Designing a nanobody against a malonate decarboxylase subunit

The target is the beta subunit of biotin-independent malonate decarboxylase from Legionella sp. PC997, or possibly one domain of it. Its site spans several helices and the neighbouring loops.

Target: MILLIDSGGVRLHEANAGELAISEIIRALFEARHHGITTIGVVCGRNGAFGGMGIISACLDYLVINEVGRIGVSGPEVIQAVAGIKAFNSQDRALVWRVYGGKTRYLQDIAQSYVGSNVVAIRSELIAGLDKCTPLDLNSIKQKHNLLKKRVQETQGYQEEGAYLNKVAPKYAATLFDMNEEEFLNAAKSIKS

Starting nanobody: QVQLVESGGGSVQAGGSLRLSCAASGRYFSFYNMAWFRQAPGKERENVAVILAFDGFTYYAESVKGRFTISRDNAKNTVYLQMNSLKPEDTAVYYCAAFGNGYGGYGPEDLVQYWGQGTQVTVSS

A model of the two together, with the target as the first chain:
């Protein structure tokens, strides 16, 4: 099963109904995995995967993202409205992609594949993802949980959006978001060990 | 429904430290961005710090940057505020807040889905 995800989130007055629908979708996805159905997501559209779709994306077996893709819970405007423009400027595109973008989500192991915007490259990664999917078992769940826990612990307490990168990849922190796909993937091999 | 309960408030001398905790009950804590707000007497409630749901990126008000640290533990459904180098102007009621995956709204009162009851922090000179 392949999900092409391009969603901006839920409206605030529908949040409780949206949460129940998200829970039902997640339960169905885990049931599908239990029956041997591989779930693969693609977040390559300009609207990204926000809100419930951001959470659902993280629950898939394999997630493909590109340079355009963004994944999160709240959109940049919501963060600015709560934290203030001095803390987070939602009009700063470079900041927005450093926080939500495909390079960051790949480094965090939220997305398993980072690919170019080329449709042929996206299709090739979908086919490869079917072979690379880790079965839903206790060991693979524990390994992914421990890795994601480590990534979250490494970023906590930093005041700047780039602090994660400065900690995990100080050699590349100034240049990473200017790299092309090939340069980034080569750097990421070094960063992710 | 999520319920938020703050603890760790109290009185401290200027230059001291306090650690606030916010225990969340209910489902889906890991889906929410978390924040601390404060309200001094006669002032509007203001954001102090934000921590994002996915990866724990943090953002701070300029007045507390470098002194306060927000953190979260999704396994314990808890968010923390470590407050160091406290000043008398930090005296306020501190509120834990959860804000989520919605669009729209007009400032924190519309965007925050759940508020705690607050905990008093008093910093004497």
């Amino acid at each position: 099963m392949i999900l092409l995800i391009d969603s901006g989130g839920v409206r605030l007055h529908e949040a409780n109904a949206g949460e129940l629908a998200i829970s039902e979708i997640i339960r169905a996805l885990f049931e599908a995995r239990h029956h041997g159905i591989t779930t693969i997501g693609v977040v390559c559209g300009r609207n990204g995967a926000f809100g419930g779709m951001g959470i659902i994306s993280a629950c898939l077996d394999y997630l493909v993202i590109n340079e355009v893709g963004r994944i999160g819970v709240s959109g940049p405007e919501v963060i600015q409205a709560v934290a203030g423009i001095k803390a987070f400027n939602s009009q700063d595109r470079a900041l927005v992609w450093r926080v939500y973008g495909g390079k960051t989500r790949y480094l965090q192991d939220i997305a398993q594949s980072y690919v170019g915007s080329n449709v042929v490259a996206i299709r090739s990664e979908l086919i490869a993802g079917l072979d690379k999917c880790t079965p839903l078992d206790l060991n693979s769940i524990k390994q992914k949980h421990n890795l994601l826990k480590k990534r979250v612990q490494e970023t906590q307490g930093y005041q700047e959006e780039g602090a994660y990168l400065n900690k995990v990849a100080p050699k590349y922190a100034a240049t990473l978001f200017d790299m092309n796909e090939e340069e980034f993937l080569n750097a990421a091999k070094s960063i992710k060990s | 429904q999520v319920q938020l309960v703050e603890s760790g408030g109290g009185s401290v001398q200027a230059g001291g430290s306090l650690r606030l905790s916010c225990a969340a009950s209910g489902r889906y804590f890991s889906f929410y961005n978390m924040a601390w707000f404060r309200q001094a007497p006669g002032k509007e409630r203001e954001n102090v710090a934000v921590i994002l749901a996915f990866d724990g990126f943090t953002y701070y008000a300029e007045s507390v940057k470098g002194r306060f640290t927000i953190s979260r533990d999704n396994a314990k459904n808890t968010v923390y505020l470590q407050m160091n180098s406290l000043k008398p102007e930090d005296t306020a009621v501190y509120y834990c807040a959860a804000f989520g995956n919605g669009y729209g709204g007009y400032g924190p009162e519309d965007l925050v889905q759940y508020w705690g009851q607050g905990t008093q922090v008093t910093v004497s000179s």

All structures and outcomes here are computed, not measured. Numbering runs sequentially along each chain rather than by an antibody scheme. Residues are the binder's unless assigned to the target. Each mutant is built on and compared with the incumbent, the best design so far.

1. Problem: Do threonine in place of Asp55, tyrosine in place of Phe99 and histidine in place of Tyr103 sacrifice binding strength? Solution: Yes, predicted strength falls sharply, and no reliable pose emerges. Threonine cannot keep Asp55's salt bridge to target Arg105, a plausible cost, but the three effects cannot be separated.

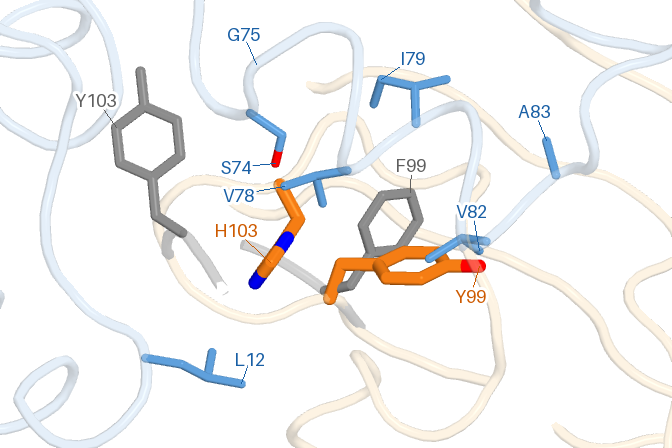
His103 and Tyr99 are overlaid on the earlier pose near target Leu12, Ser74 and Val78, with old side chains gray, new ones orange and target residues blue. In every panel, a dashed line is a polar contact in that particular model; the text follows the consensus of the predictions, so the two can differ.

2. Problem: Evaluate leucine in place of Phe31, histidine in place of Tyr59 and valine in place of Asp110: better, worse or equivalent? Solution: A far worse predicted binder, with uncertain placement. Phe31 rests against target Ile55, and Tyr59 against target Ala87 and Phe88; smaller side chains may loosen both patches.

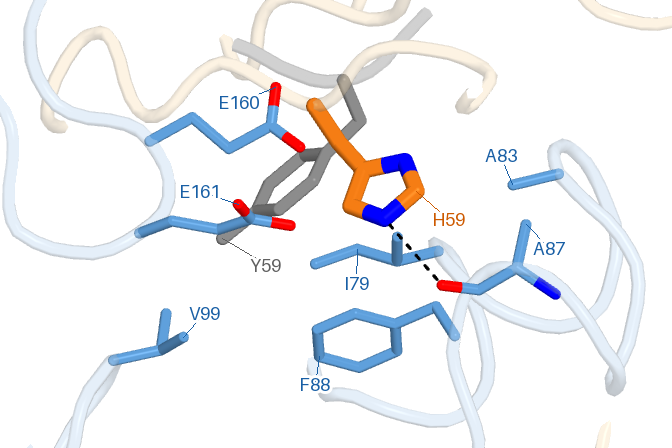
Histidine replaces Tyr59 near target Ala87 and Phe88.

3. Problem: Does binding survive isoleucine in place of Phe57 intact? Solution: No, modelled binding weakens greatly, leaving no dependable pose. This CDR2 ring lies against target Val99, Thr104, Thr155 and Tyr164, and the design as it stands apparently relies on that broad contact.

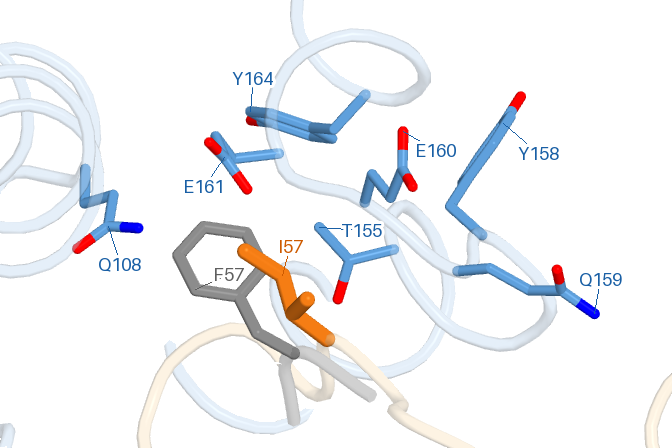
Isoleucine replaces Phe57 near target Thr155 and Tyr164.

4. Problem: Rate valine in place of Gly100, with arginine in place of both Asn101 and Leu111: helps, hurts or neutral? Solution: It hurts predicted binding badly, and docking is unresolved. Gly100's backbone hydrogen-bonds to target Ser74, while Asn101 meets target Val73 and Leu111 meets target Val78, Ala81 and Val82. Long, charged side chains probably suit these nonpolar surfaces poorly.

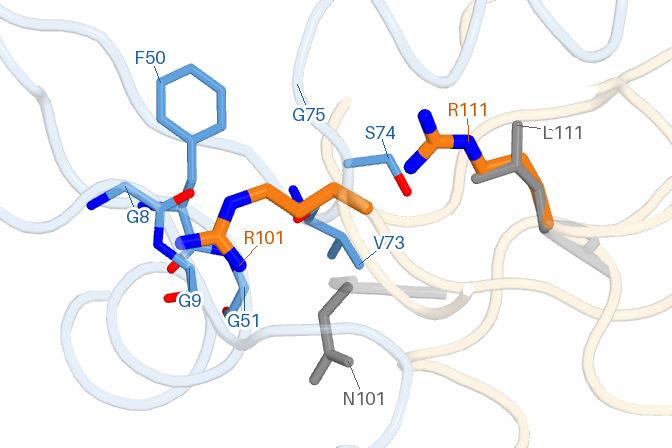
Arg101 and Arg111 are overlaid on the earlier pose, with target Phe50, Val73 and Ser74.

5. Problem: Is arginine in place of Pro108 a gain-of-affinity substitution? Solution: No, expected affinity plunges, with no credible pose. Pro108 only grazes target Ala81, so contacts explain little; its rigid ring may help shape CDR3.

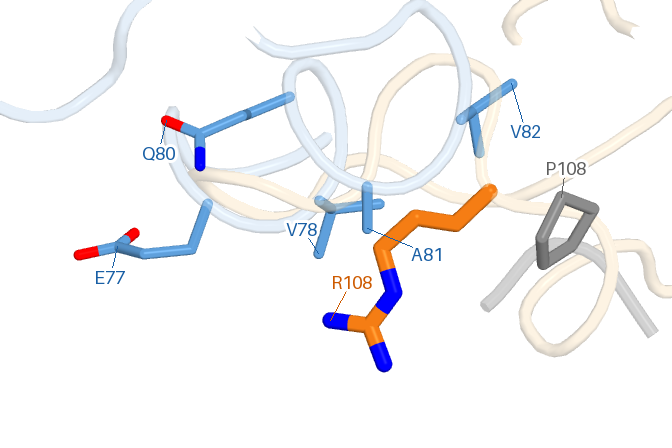
Arg108 is overlaid on the earlier pose near target Glu77 and Ala81.

6. Problem: Do glutamate in place of both Phe54 and Gly102, and tyrosine in place of Asp110, hurt binding? Solution: Yes, severely in the prediction, which settles on no pose. Phe54 occupies a largely nonpolar pocket including target Ile71, Val73 and Ile110, where burying a charge could be costly. The other two positions make only glancing contact.

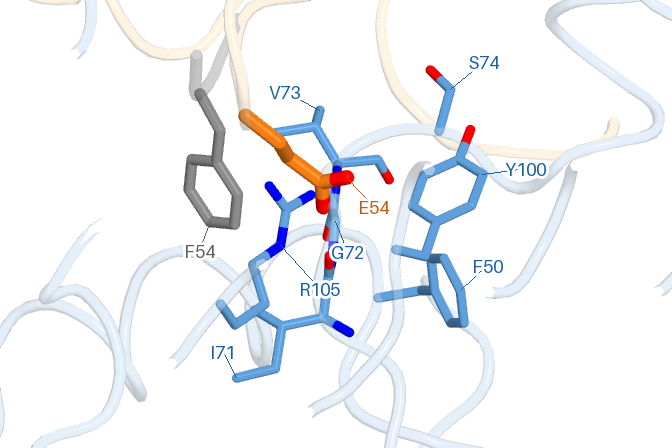
Glu54 is overlaid on the earlier pose near target Ile71, Val73 and Arg105.

7. Problem: Do leucine in place of Asp55, aspartate in place of Gly56 and isoleucine in place of Tyr103 sacrifice binding strength? Solution: Yes, much predicted strength is lost, along with any firm placement. Leucine can neither pair with target Arg105 nor hydrogen-bond to target Gln108 as Asp55 does, and an aspartate next door evidently fails to rescue this combination.

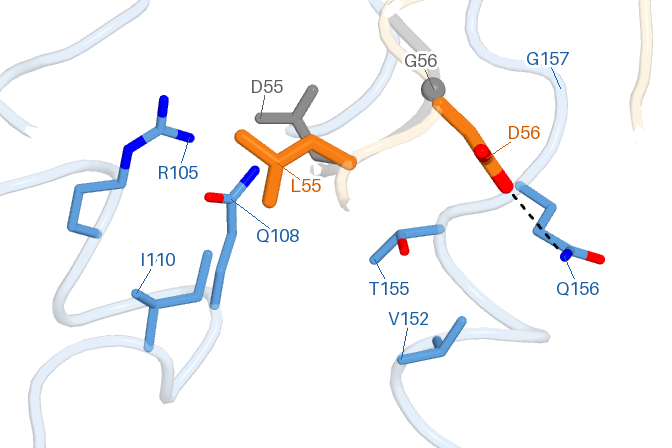
Leu55 and Asp56 appear with target Arg105, Gln108 and Thr155.

8. Problem: Evaluate methionine in place of Asp55, arginine in place of Tyr59 and tyrosine in place of Asn101: better, worse or equivalent? Solution: A much worse modelled binder, lacking a trustworthy pose. Again the charge facing target Arg105 disappears. Suspicion falls on that loss, although Asp55 is never changed alone.

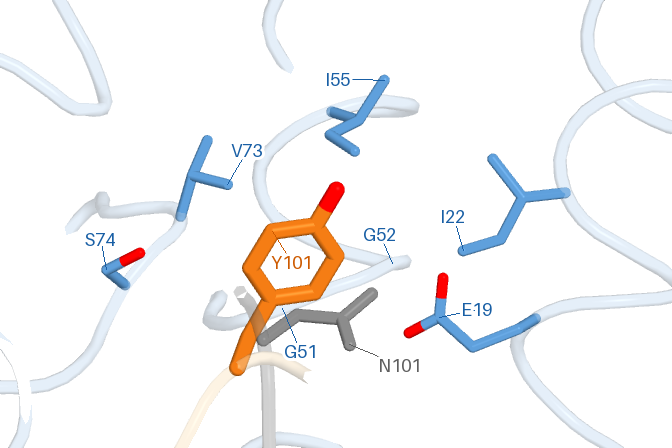
Tyrosine replaces Asn101 near target Ile55, Val73 and Ser74.

9. Problem: Does binding survive proline in place of Phe57 intact? Solution: No, predicted binding collapses, and the pose is uncertain. Proline removes the aromatic surface facing target Val99 and Tyr164 and may also distort the CDR2 backbone.

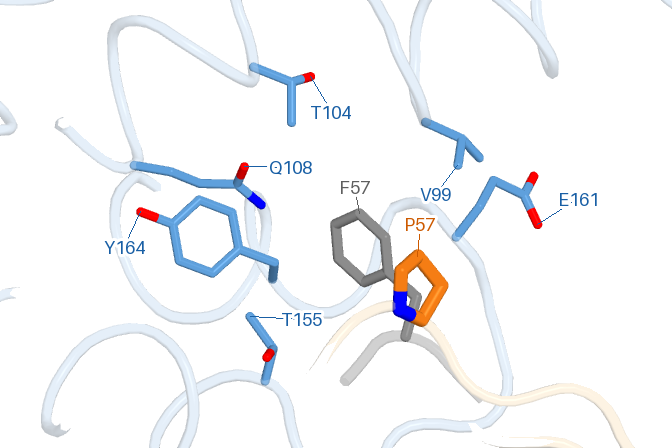
Pro57 is overlaid on the earlier pose near target Val99 and Tyr164.

10. Problem: Rate glycine in place of Tyr59, methionine in place of Phe99 and glutamate in place of Asp110: helps, hurts or neutral? Solution: It hurts computed binding heavily, with no convincing complex. Two rings vanish, one from target Ala87 and Phe88, the other from target Val78, Ile79 and Val82. Either loss could matter.

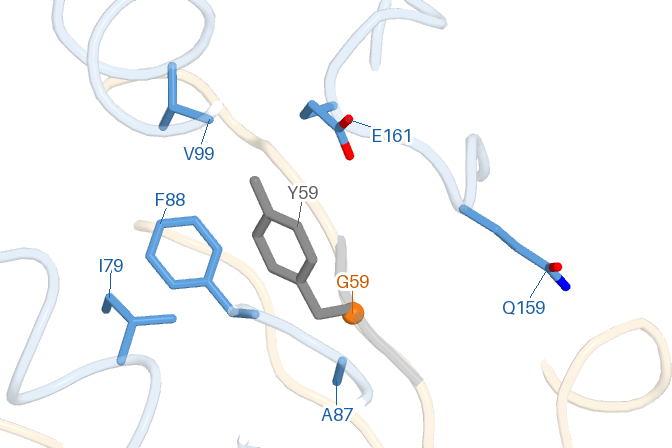
Gly59 is overlaid on the earlier pose near target Ala87 and Phe88.

11. Problem: Do serine in place of Thr58, valine in place of Pro108 and aspartate in place of Leu111 gain affinity? Solution: No, predicted affinity drops steeply, and placement is doubtful. Serine could keep Thr58's hydrogen bond to the backbone of target Tyr158. Likelier culprits are the lost proline and a charge facing target Val78 and Val82.

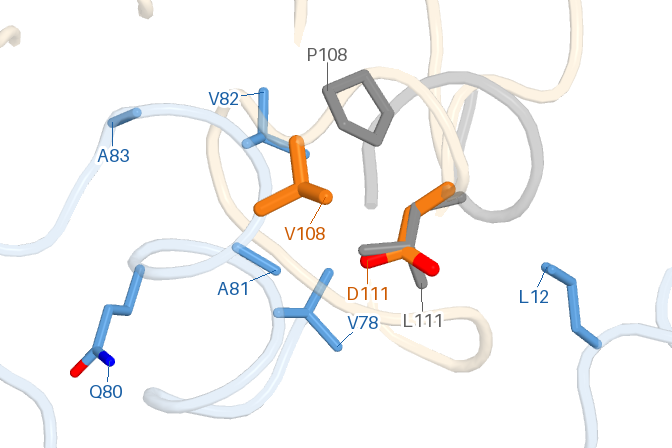
Asp111 and Val108 are overlaid on the earlier pose near target Val78, Ala81 and Val82.

12. Problem: Does leucine in place of Phe54 hurt binding? Solution: No, it helps predicted binding, and this mutant becomes the incumbent. Leucine keeps contact with target Ile71 and Ile110 but gives up target Gly54, Gly72, Val73 and Arg105, while Phe31 gains target Ile26. A smaller hydrophobic side chain may let the binder seat more comfortably.

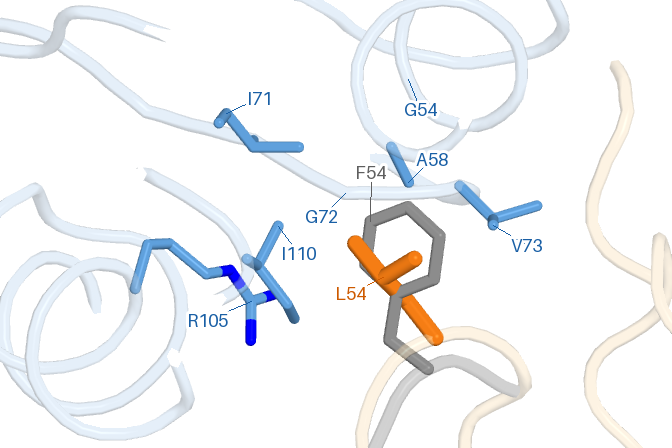
Leucine replaces Phe54 near target Ile71, Val73 and Ile110.

13. Problem: Do isoleucine in place of Phe31, valine in place of Asn33 and valine in place of Phe57 sacrifice binding strength? Solution: Yes, modelled strength falls far, with no secure pose. Valine's side chain cannot hydrogen-bond to target Ser74 as Asn33 does, and two well-engaged rings go too, so blame is unclear.

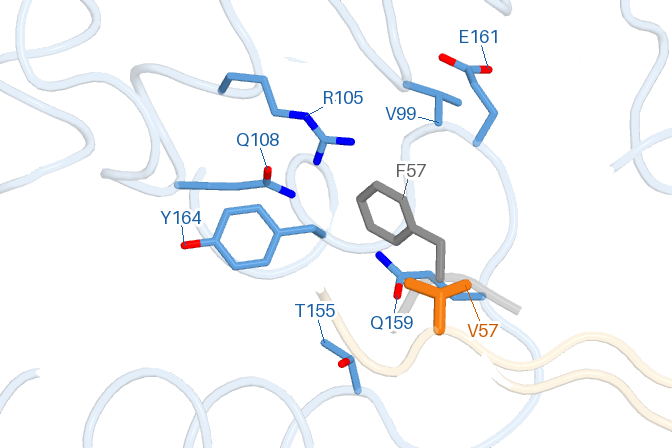
Valine replaces Phe57 near target Val99, Thr155 and Tyr164.

14. Problem: Evaluate phenylalanine in place of Leu54, glycine in place of Phe57 and phenylalanine in place of Gln113: better, worse or equivalent? Solution: A far worse predicted binder, in a shifted pose. Phe54 refills its pocket, but Gly57 trades extensive packing for a backbone hydrogen bond to target Gln159. Position 113 leaves target Leu12 and merely brushes target Val82. Despite new contacts elsewhere, Tyr32 loses target Glu19, Phe31 loses target Ile26 and Phe37 loses target Val82.

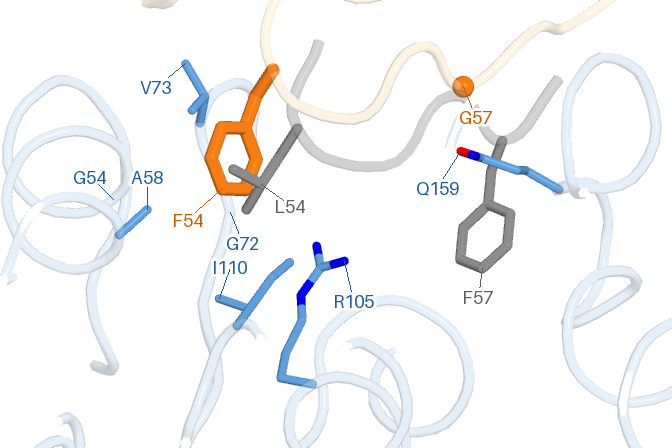
Phe54 and Gly57 appear with target Val73, Ile110 and Gln159.

15. Problem: Does binding survive aspartate in place of Asn33, isoleucine in place of Phe57 and tyrosine in place of Phe99 intact? Solution: Yes, and predicted binding improves, making this the incumbent, with Leu54 retained. Asp33 hydrogen-bonds to both side chain and backbone of target Ser74 and touches target Val73. Ile57 exchanges the ring's partners for target Glu160. Tyr99 keeps target Val78 and swaps target Ile79 and Val82 for Ser74. Ile57 fares badly alone in the starting design, so its effect evidently depends on the other substitutions present.

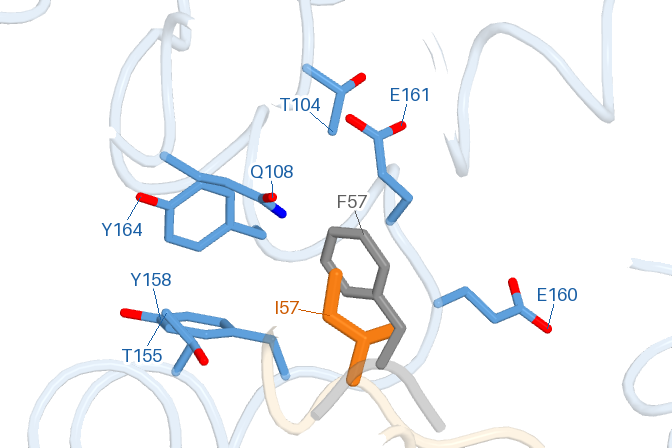
Isoleucine replaces Phe57 near target Thr155, Glu160 and Tyr164.

16. Problem: Rate tryptophan in place of Asp33, methionine in place of Gly102 and valine in place of Gly104: helps, hurts or neutral? Solution: It hurts expected binding greatly, leaving the pose undetermined. Bulky tryptophan is unlikely to reproduce Asp33's bonds to target Ser74. The glycines contribute little contact but may let CDR3 bend.

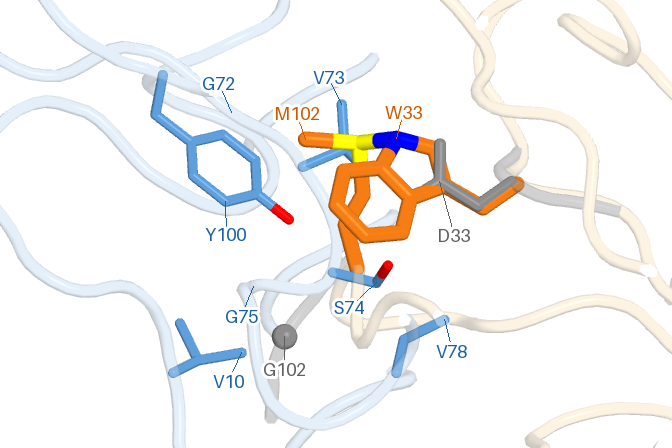
Trp33 and Met102 are overlaid on the earlier pose near target Val73, Ser74 and Val78.

17. Problem: Is methionine in place of Ala53 a gain-of-affinity substitution? Solution: No, computed affinity is far lower, with no reliable docking. Ala53 makes only light contact with target Val73 and Val152, but there may be no room for a longer side chain.

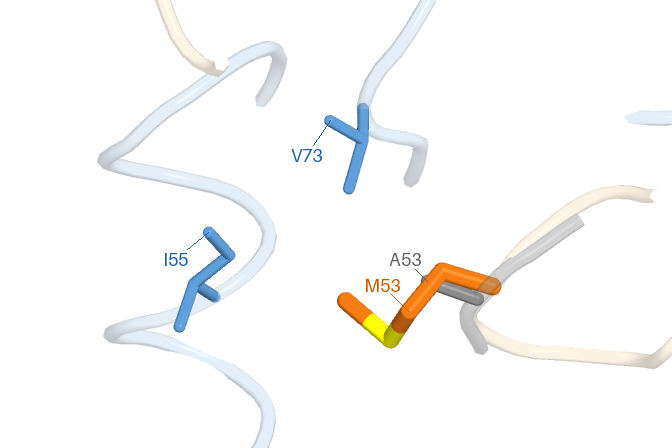
Methionine replaces Ala53 near target Ile55 and Val73.

18. Problem: Does asparagine in place of Asp33 hurt binding? Solution: Yes, predicted binding suffers greatly, and no clear pose remains. This reversal isolates Asp33, whose carboxylate probably accepts the two hydrogen bonds from target Ser74 better than an amide can. Asparagine serves in earlier incumbents, so the dependence appears to come with Ile57, Tyr99 or both.

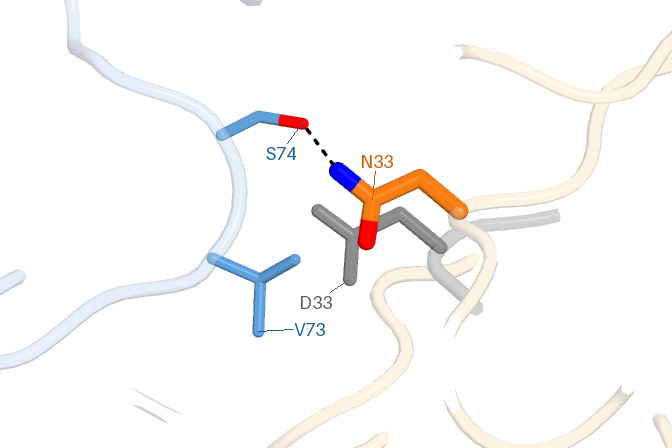
Asparagine replaces Asp33 beside target Val73 and Ser74.

The best design overall is mutant 15, carrying Asp33, Leu54, Ile57 and Tyr99. It is predicted to bind far better than the start, with a confidently modelled interface.

Final nanobody: QVQLVESGGGSVQAGGSLRLSCAASGRYFSFYDMAWFRQAPGKERENVAVILALDGITYYAESVKGRFTISRDNAKNTVYLQMNSLKPEDTAVYYCAAYGNGYGGYGPEDLVQYWGQGTQVTVSS

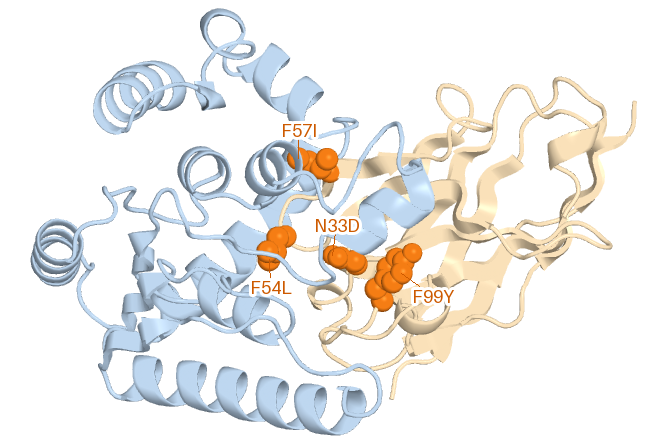
The final complex shows the target in pale blue, the binder in pale orange and side chains that differ from the start as orange spheres.

What does this target want? The predictions favor aspartate at 33 to grip target Ser74 and a medium-sized hydrophobic residue at 54 against target Ile71, Gly72 and Val73. They support keeping Asp55 opposite target Arg105 and Gln108, Phe31 against target Ile26 and Ile55, and Leu111 against target Val78, though these three are never tested singly. Isoleucine at 57 and tyrosine at 99 are favored only in company with Asp33 and Leu54.

The final model also draws on hydrogen bonds from Tyr32, Gln113 and Tyr114 to target Glu19, backbone pairing of Thr58 with target Tyr158 and Glu160, and a salt bridge from Lys65 to target Glu160.

The predictions disfavor shrinking Phe57 on its own and, less certainly, placing charges against the nonpolar patches at 54 and 111. They also favor leaving Ala53 small and Pro108 in place, since even a lightly contacting position can be costly to change.